# Editing a minibinder against a bacterial response regulator

The target, a response regulator transcription factor from Pseudomonadota, or possibly one domain of it: MCDPSLSPCLIGIVDDERAVRRGLSNLLKSAGYRTECFASGEALLESGPREGIAILILDIKLGGLDGFEVQRRLADSGTCMPVIFVSSYGDEAVRKRAMDAGAFAFRSKPIDVDALLDDIETILEARRSAG

The starting design, an 80-residue minibinder: SSRRERIKRILRRHYGDEEDAEKAVELFDRFEELIDAGLVDDTIKAIFYYFVRKLIEEGENASPEVIDKFVNFLIDYFEN

In silico complex, binder last:
Amino acid sequence: MCDPSLSPCLIGIVDDERAVRRGLSNLLKSAGYRTECFASGEALLESGPREGIAILILDIKLGGLDGFEVQRRLADSGTCMPVIFVSSYGDEAVRKRAMDAGAFAFRSKPIDVDALLDDIETILEARRSAG
Amino acid sequence: SSRRERIKRILRRHYGDEEDAEKAVELFDRFEELIDAGLVDDTIKAIFYYFVRKLIEEGENASPEVIDKFVNFLIDYFEN
Repeated sequence: MCDPSLSPCLIGIVDDERAVRRGLSNLLKSAGYRTECFASGEALLESGPREGIAILILDIKLGGLDGFEVQRRLADSGTCMPVIFVSSYGDEAVRKRAMDAGAFAFRSKPIDVDALLDDIETILEARRSAG
Repeated sequence: SSRRERIKRILRRHYGDEEDAEKAVELFDRFEELIDAGLVDDTIKAIFYYFVRKLIEEGENASPEVIDKFVNFLIDYFEN
């Protein structure tokens, strides 16, 4: 059975800073992706079927549950989409914690947009090859 | 600068309605002024420069989708 769909991949964005969240959404849409935005970790966790989200861009510093706790809760519920953490916390301990938690990548703010887009493409190429 | 003038030309060419074109140019100018004043967060500035680079690289053949998303980015920034 061939994949009959060429629908753009859906990327989830969790960031409590509206300008960053909406800016990333516009940027990713211009690159051909679909996006779903969440202003909080709680909003993401309360949403419906998360299996539609192919990649999650997850801010660590959130007003409620932090990004690490969000990732842990997703994993506990059986949700396994790749996570790219973004963070204004730039120290190596935070990076190590993110990578030890199984993140695909850790990107400090200010976000290197080219690196973020490369991460997304690498994930999607790997999924296409595995699928 | 010549980059700013190129972006404005792209915006004016994209929008057929003169009012829409000049609104887009005004938003762009206002954002540039905030950058010059050091009032834009570095992550937001990085997103802005990505768009500017894409538009300059594509030139007069810039994708309508990229232009629309750039202007939406500017609109969204100033609406909040």

The site combined a helical stretch of the target from Arg18 to Ser30, a loop carrying Lys109, Pro110 and Ile111, and helical residues Val113, Asp114 and Leu117. Binder helix 3 laid Thr43, Ile44, Ile47, Tyr50 and Phe51 over the largely nonpolar part, while its Arg53 paired with target Asp114. Binder helix 4 ran alongside, its Lys69, Phe73, Asp76 and Tyr77 facing the target between Ala19 and Ser30.

Nothing here was measured; every structure and every effect is a prediction.

## The target helix around Asn26 and Ser30

The K69N mutant was predicted to bind more strongly than the starting design. Binder Lys69 had rested against target Asn26, Lys29 and Ser30, and the shorter asparagine kept the latter two. Removing a positive charge beside target Lys29 may have helped. Elsewhere, binder Thr43 gained a hydrogen bond to the backbone of target Ile111, and binder Asp41 no longer lay close to the like-charged target Glu17. This mutant became the current lead.

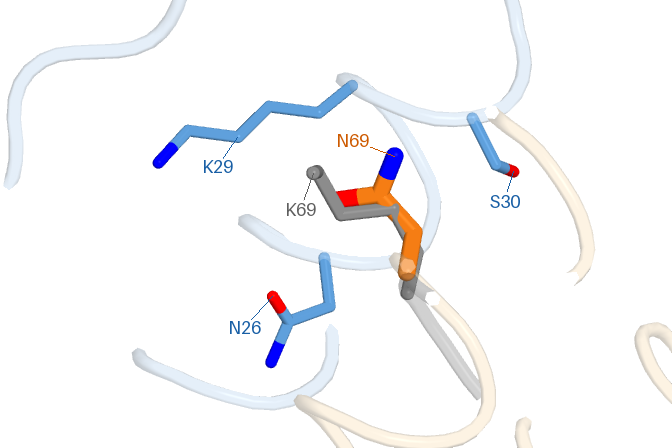
K69N beside target Asn26, Lys29 and Ser30, with the old side chain in gray, the new one in orange and target residues in blue. Dashes in these pictures mark polar contacts in a single prediction; a bond that most other predictions lack is treated as absent in the text.

A46M + F51Y + E65S made the binder much worse in the predictions. Binder Phe51 had packed against target Asn26, Leu27 and Ser30. Tyrosine still met Ser30 but traded the other packing for hydrogen bonds to the backbone of Asn26 and Leu27. Binder Met46 only grazed target residues 110 to 113, and Ser65 gave up a faint contact with target Lys29. Neighboring packing also thinned, and a new salt bridge from binder Glu79 to target Arg22 did not compensate. No single edit could be blamed.

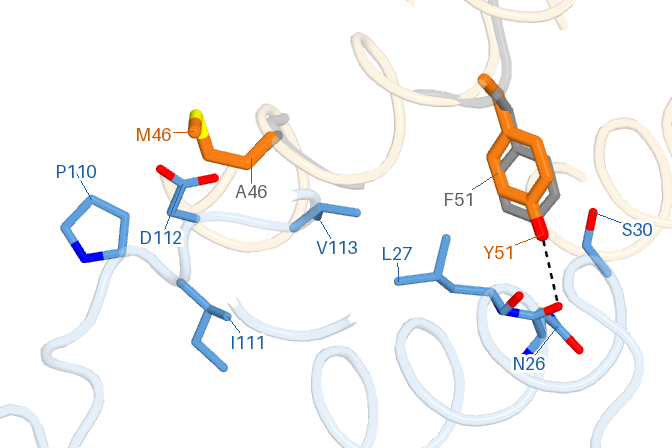
F51Y and A46M with target Asn26, Leu27, Ser30 and Pro110 to Val113.

With I47E + F73E + Y77I in place, the target was predicted to be engaged far less well than by the current lead. No reliable bound arrangement emerged. In the lead, binder Ile47 covered target Gly23, Leu24 and Leu27, Phe73 lay on Gly23 and Asn26, and Tyr77 brushed Ala19. Glycine leaves a flat patch that a nonpolar partner can cover closely, so burying carboxylates there was plausibly costly.

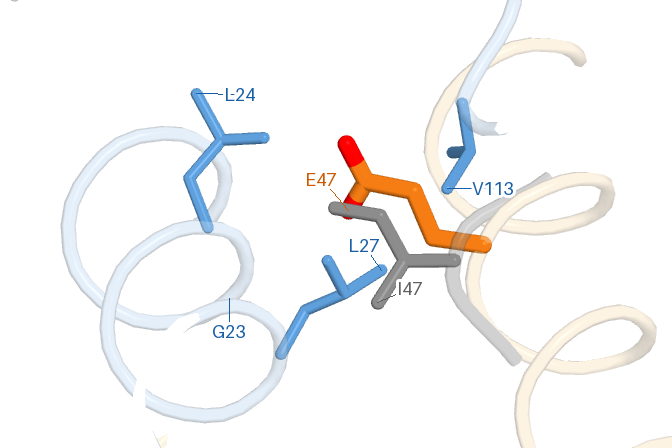
I47E, laid onto the earlier design's pose, with target Gly23, Leu24, Leu27 and Val113.

As a result of Y50W + F51Y + F73H, much predicted affinity was lost. Binder Trp50 kept the tyrosine's contacts with target Leu27, Val113 and Leu117 and added Ser30, while Tyr51 hydrogen-bonded to Ser30 and the nearby backbone. However, His73 scarcely reached target Gly23 and Asn26, and binder Asn69 exchanged its packing for a hydrogen bond to Ser30. The new polar bonds apparently could not replace close packing.

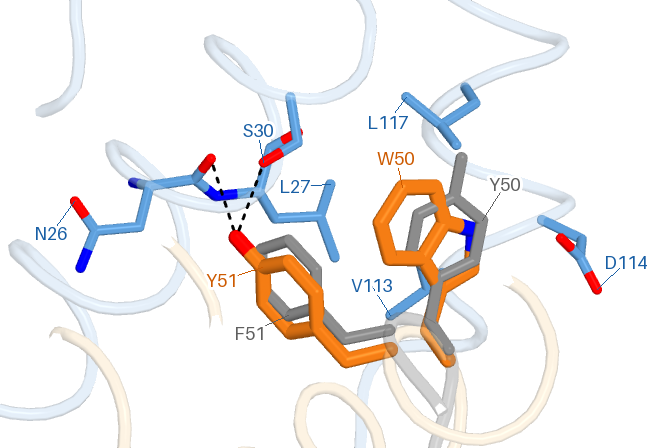
Y50W and F51Y among target Asn26, Leu27, Ser30, Val113, Asp114 and Leu117.

## The nonpolar center and its flanks

For I47L + F51I + D76R, modelled binding was far weaker than that of the current lead. The complex could not be placed with confidence. Besides reshaping the nonpolar center, this mutant removed binder Asp76, which had formed a salt bridge with target Arg22 and hydrogen bonds to Asn26 and the backbone of Arg18. An arginine here would face positive charge, a possible contributor to the loss.

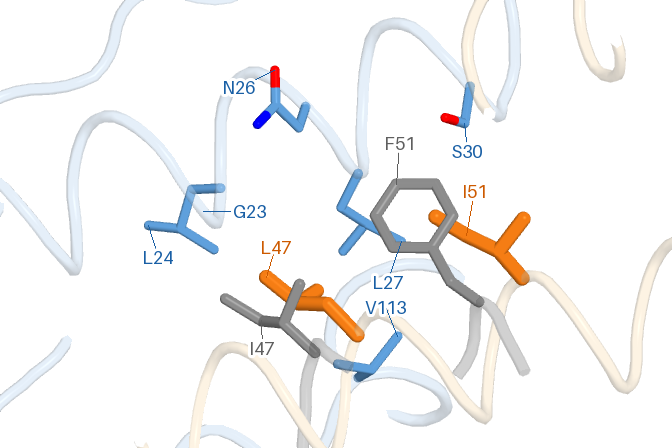
I47L and F51I near target Gly23, Leu24, Asn26, Leu27, Ser30 and Val113.

T43I + N69S + D76W also left the binder much poorer by prediction. Again there was no dependable pose to inspect. Isoleucine lacks the hydroxyl of binder Thr43, which had sat against target Val20, Pro110 and Ile111. Serine shortened the binder side chain facing target Lys29 and Ser30, and tryptophan could not reproduce the salt bridge to target Arg22. Their separate costs remained unknown.

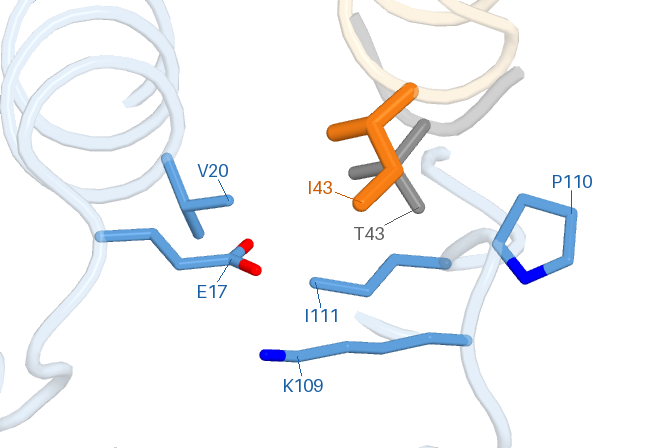
T43I near target Glu17, Val20, Lys109, Pro110 and Ile111.

With I47L alone, the target was expected to be engaged about as well as by the current lead. Leucine covered target Gly23, Leu24 and Leu27 as isoleucine had, and the loss of the hydrogen bond from binder Thr43 to target Ile111 carried no evident penalty. This suggested that F51I, D76R or the combination had caused the earlier collapse. The lead kept Ile47.

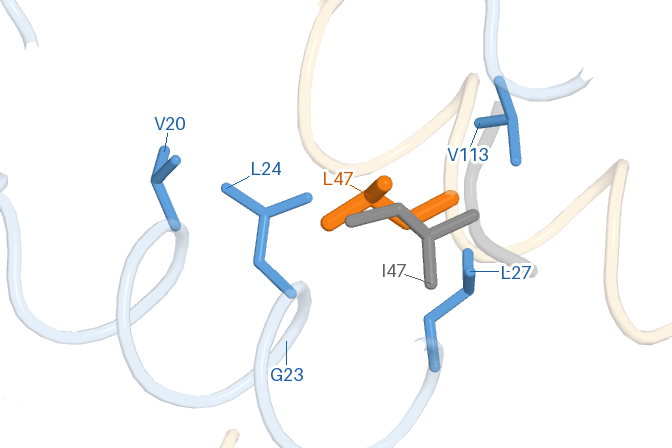
I47L against target Val20, Gly23, Leu24, Leu27 and Val113.

D42L + F51L + N80Y brought a large loss of computed affinity. Binder Leu42 sat on target Pro110 as the aspartate had, and Tyr80, like the asparagine, hardly touched target Arg18. The clearest change was at binder position 51, where leucine only skimmed target Asn26, Leu27 and Ser30. Loss of the ring was the likeliest cause, though it was not isolated.

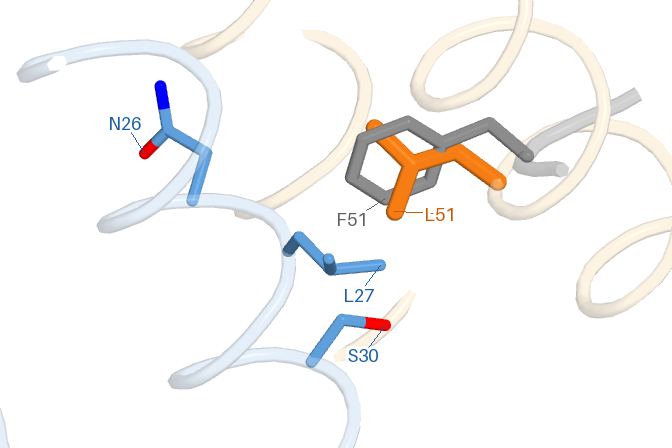
F51L opposite target Asn26, Leu27 and Ser30.

## The surface beside target Ser30

Predicted binding of the S2R + E22R + E65L mutant was stronger than that of the current lead. Binder Glu65 had only brushed target Lys29, whereas leucine packed against Ser30, although binder Ile47 lost contact with target Leu27. Binder positions 2 and 22 made no steady target contact before or after. The added packing offered the most direct explanation, but the net charge also shifted substantially, so leucine could not take sole credit. All three edits joined K69N in the current lead.

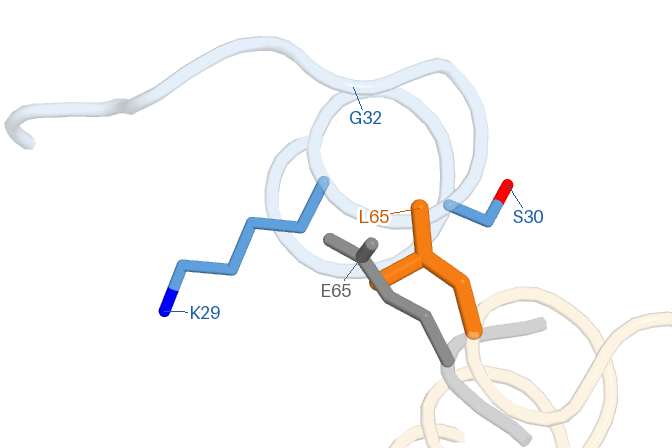
E65L beside target Lys29, Ser30 and Gly32.

F51Y by itself made the binder much worse in the model. Tyrosine formed a hydrogen bond to target Ser30 but lost the ring's packing on Asn26, Leu27 and Ser30. Binder Leu65, Asn69 and Phe73 each lost packing too, and binder Asp41 again approached target Glu17. Accommodating the hydroxyl seemed to disturb the surrounding fit, which may also have affected both earlier mutants carrying this edit.

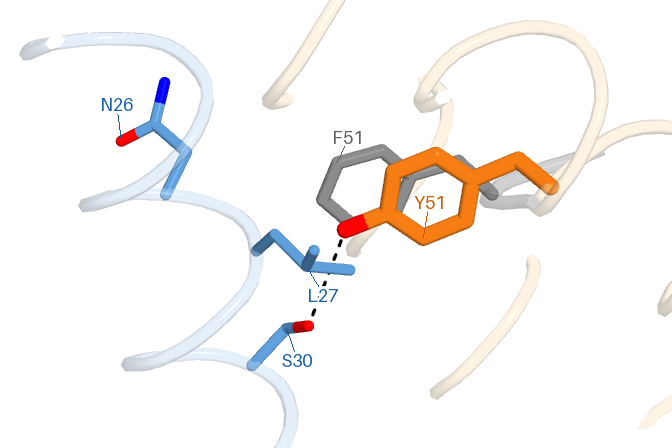
F51Y with target Asn26, Leu27 and Ser30.

With F51I in place, the target was predicted to be held far less well than by the current lead. Isoleucine retained only target Leu27, and binder Leu65 came away from target Ser30. Being nonpolar was evidently not enough. Together, the tyrosine, leucine and isoleucine mutants suggested that this spot suited a broad, flat ring with no polar tip.

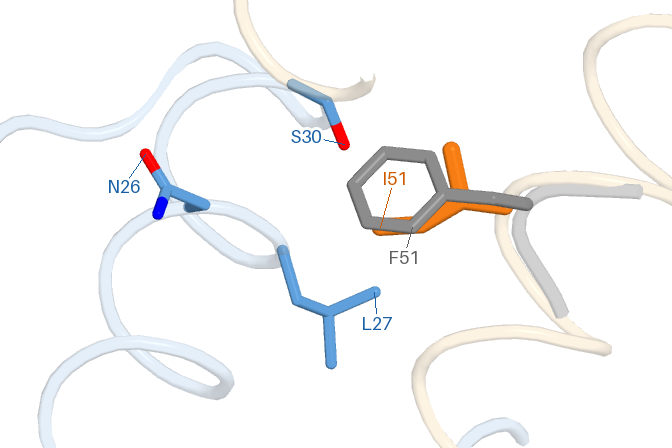
F51I with target Asn26, Leu27 and Ser30.

## The target loop and the charged rim

As a result of T43D, predicted affinity was neither clearly gained nor lost. In the current lead, binder Thr43 packed on target Val20 and Ile111. Aspartate gave up Val20, kept Ile111 and hydrogen-bonded to its backbone, and formed a salt bridge with target Lys109. These gains may have been offset by the lost packing and the cost of stripping water from a charge. The lead was unchanged.

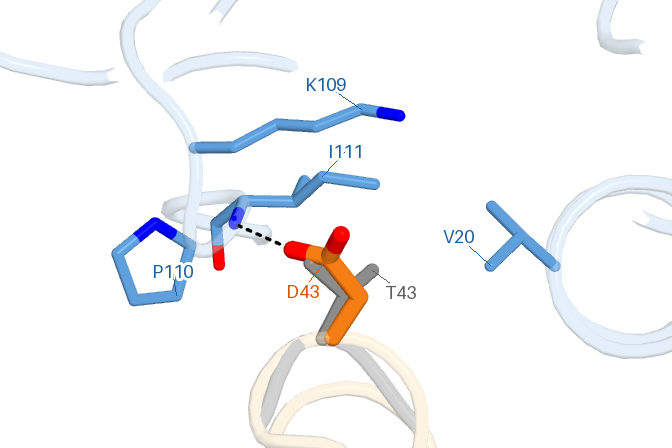
T43D near target Val20, Lys109, Pro110 and Ile111.

The N80F mutant's computed binding was on par with that of the current lead. By now binder Asn80 rested against target Arg18, and phenylalanine did the same. Aromatic rings can interact favorably with arginine, but no advantage appeared, perhaps because the end of the chain is mobile. The edit was not kept.

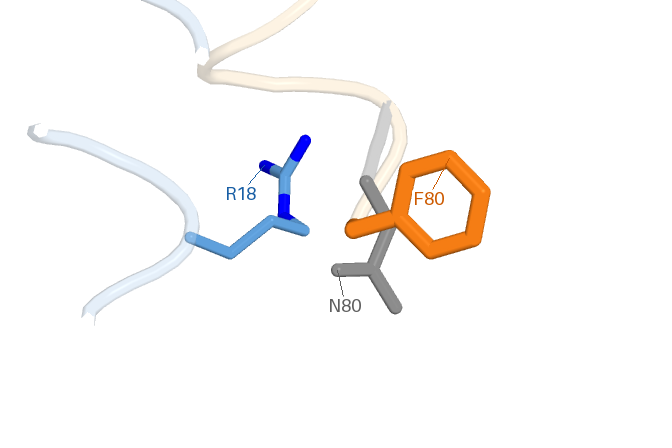
N80F next to target Arg18.

R53H + V66R + D76M made the binder much worse by prediction. No credible pose was obtained. The edits removed the charged partners of target Asp114 and Arg22 and put a long, positive side chain where binder Val66 had just reached target Ser30. Every replacement of binder Asp76 had now coincided with a lost pose, though always alongside other edits.

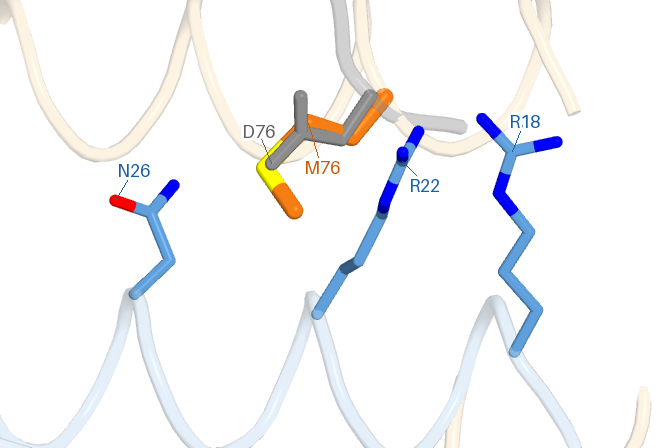
D76M near target Arg18, Arg22 and Asn26.

With I47M + Y49D + R53K in place, the target was expected to be engaged about as well as by the current lead. Binder Met47 kept target Gly23 and Leu24 and also reached Val20 and Leu27. Lys53 preserved the salt bridge to target Asp114, and binder position 49 made no steady target contact with either residue. Conserving the chemistry of the contacts seemed sufficient, and the wider reach brought no net gain. These edits were not carried forward.

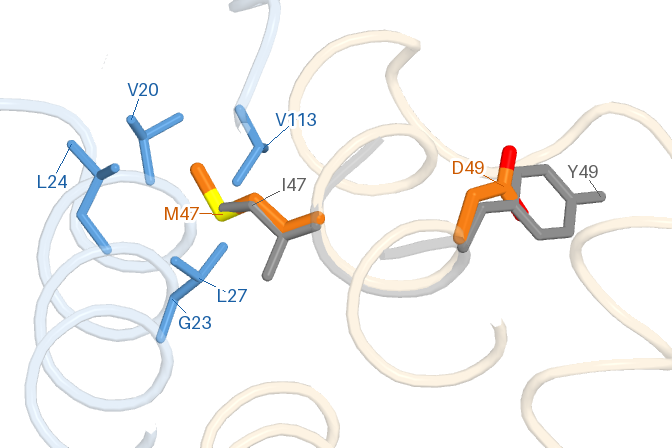
I47M and Y49D with target Val20, Gly23, Leu24, Leu27 and Val113.

As a result of T43A, predicted affinity fell. Alanine made only glancing contact with target Val20 and Pro110 and lost the threonine's packing on Ile111. Unlike aspartate, it offered no polar interaction in exchange, which probably explained their different outcomes. The lead kept Thr43.

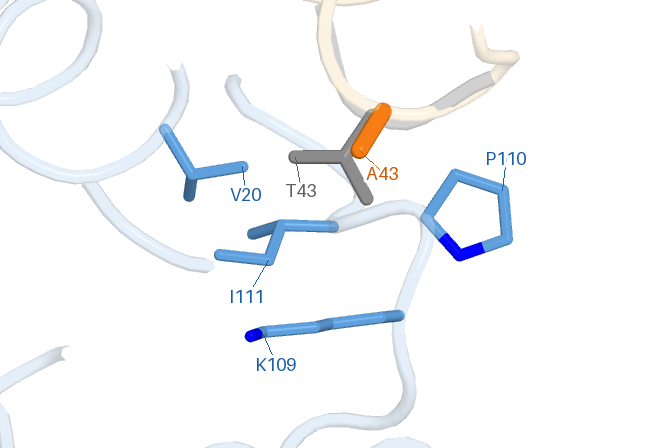
T43A near target Val20, Lys109, Pro110 and Ile111.

## What this target wants from a binder

The best design carried S2R + E22R + E65L + K69N. It was predicted to bind far better than the starting design, with a confidently modelled interface.

Its sequence: SRRRERIKRILRRHYGDEEDARKAVELFDRFEELIDAGLVDDTIKAIFYYFVRKLIEEGENASPLVIDNFVNFLIDYFEN

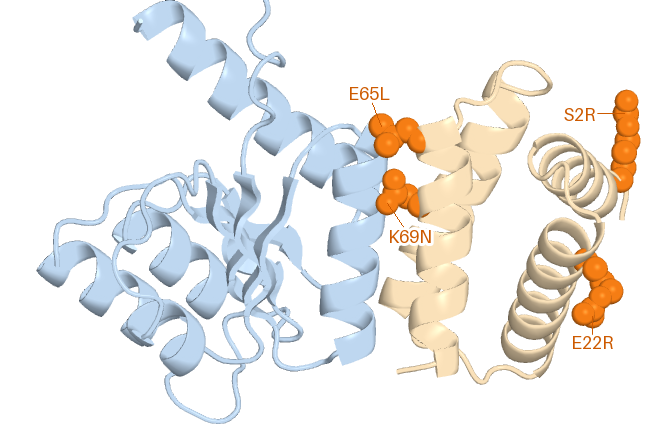
The whole final complex, with the target in pale blue, the binder in pale orange and side chains that differ from the start as orange spheres.

The predictions favored a closely packed nonpolar center on binder helix 3. Phe51, against target Asn26, Leu27 and Ser30, had the strongest support. Position 47, over target Gly23 and Leu24, accepted isoleucine, leucine or methionine. Position 43 needed enough side chain to engage the target loop, and threonine or aspartate served. Binder Ile44, Tyr50, Phe73 and Tyr77 completed the packing, although none was tested alone.

Around that center, the predictions favored complementary charges: binder Asp76 opposite target Arg22, and arginine or lysine at binder position 53 opposite target Asp114. Both preferences rested on combined edits. The gains came with neutral asparagine at binder position 69, beside target Lys29, and with leucine at 65, against target Ser30, the latter accompanied by two arginines away from the interface.

The predictions argued against adding a hydroxyl to binder Phe51, removing its ring, or trimming Thr43 to alanine. Less directly, they discouraged putting acids over target Gly23 or replacing binder Asp76. Extra hydrogen bonds and salt bridges brought no predicted gain when they came at the expense of packing.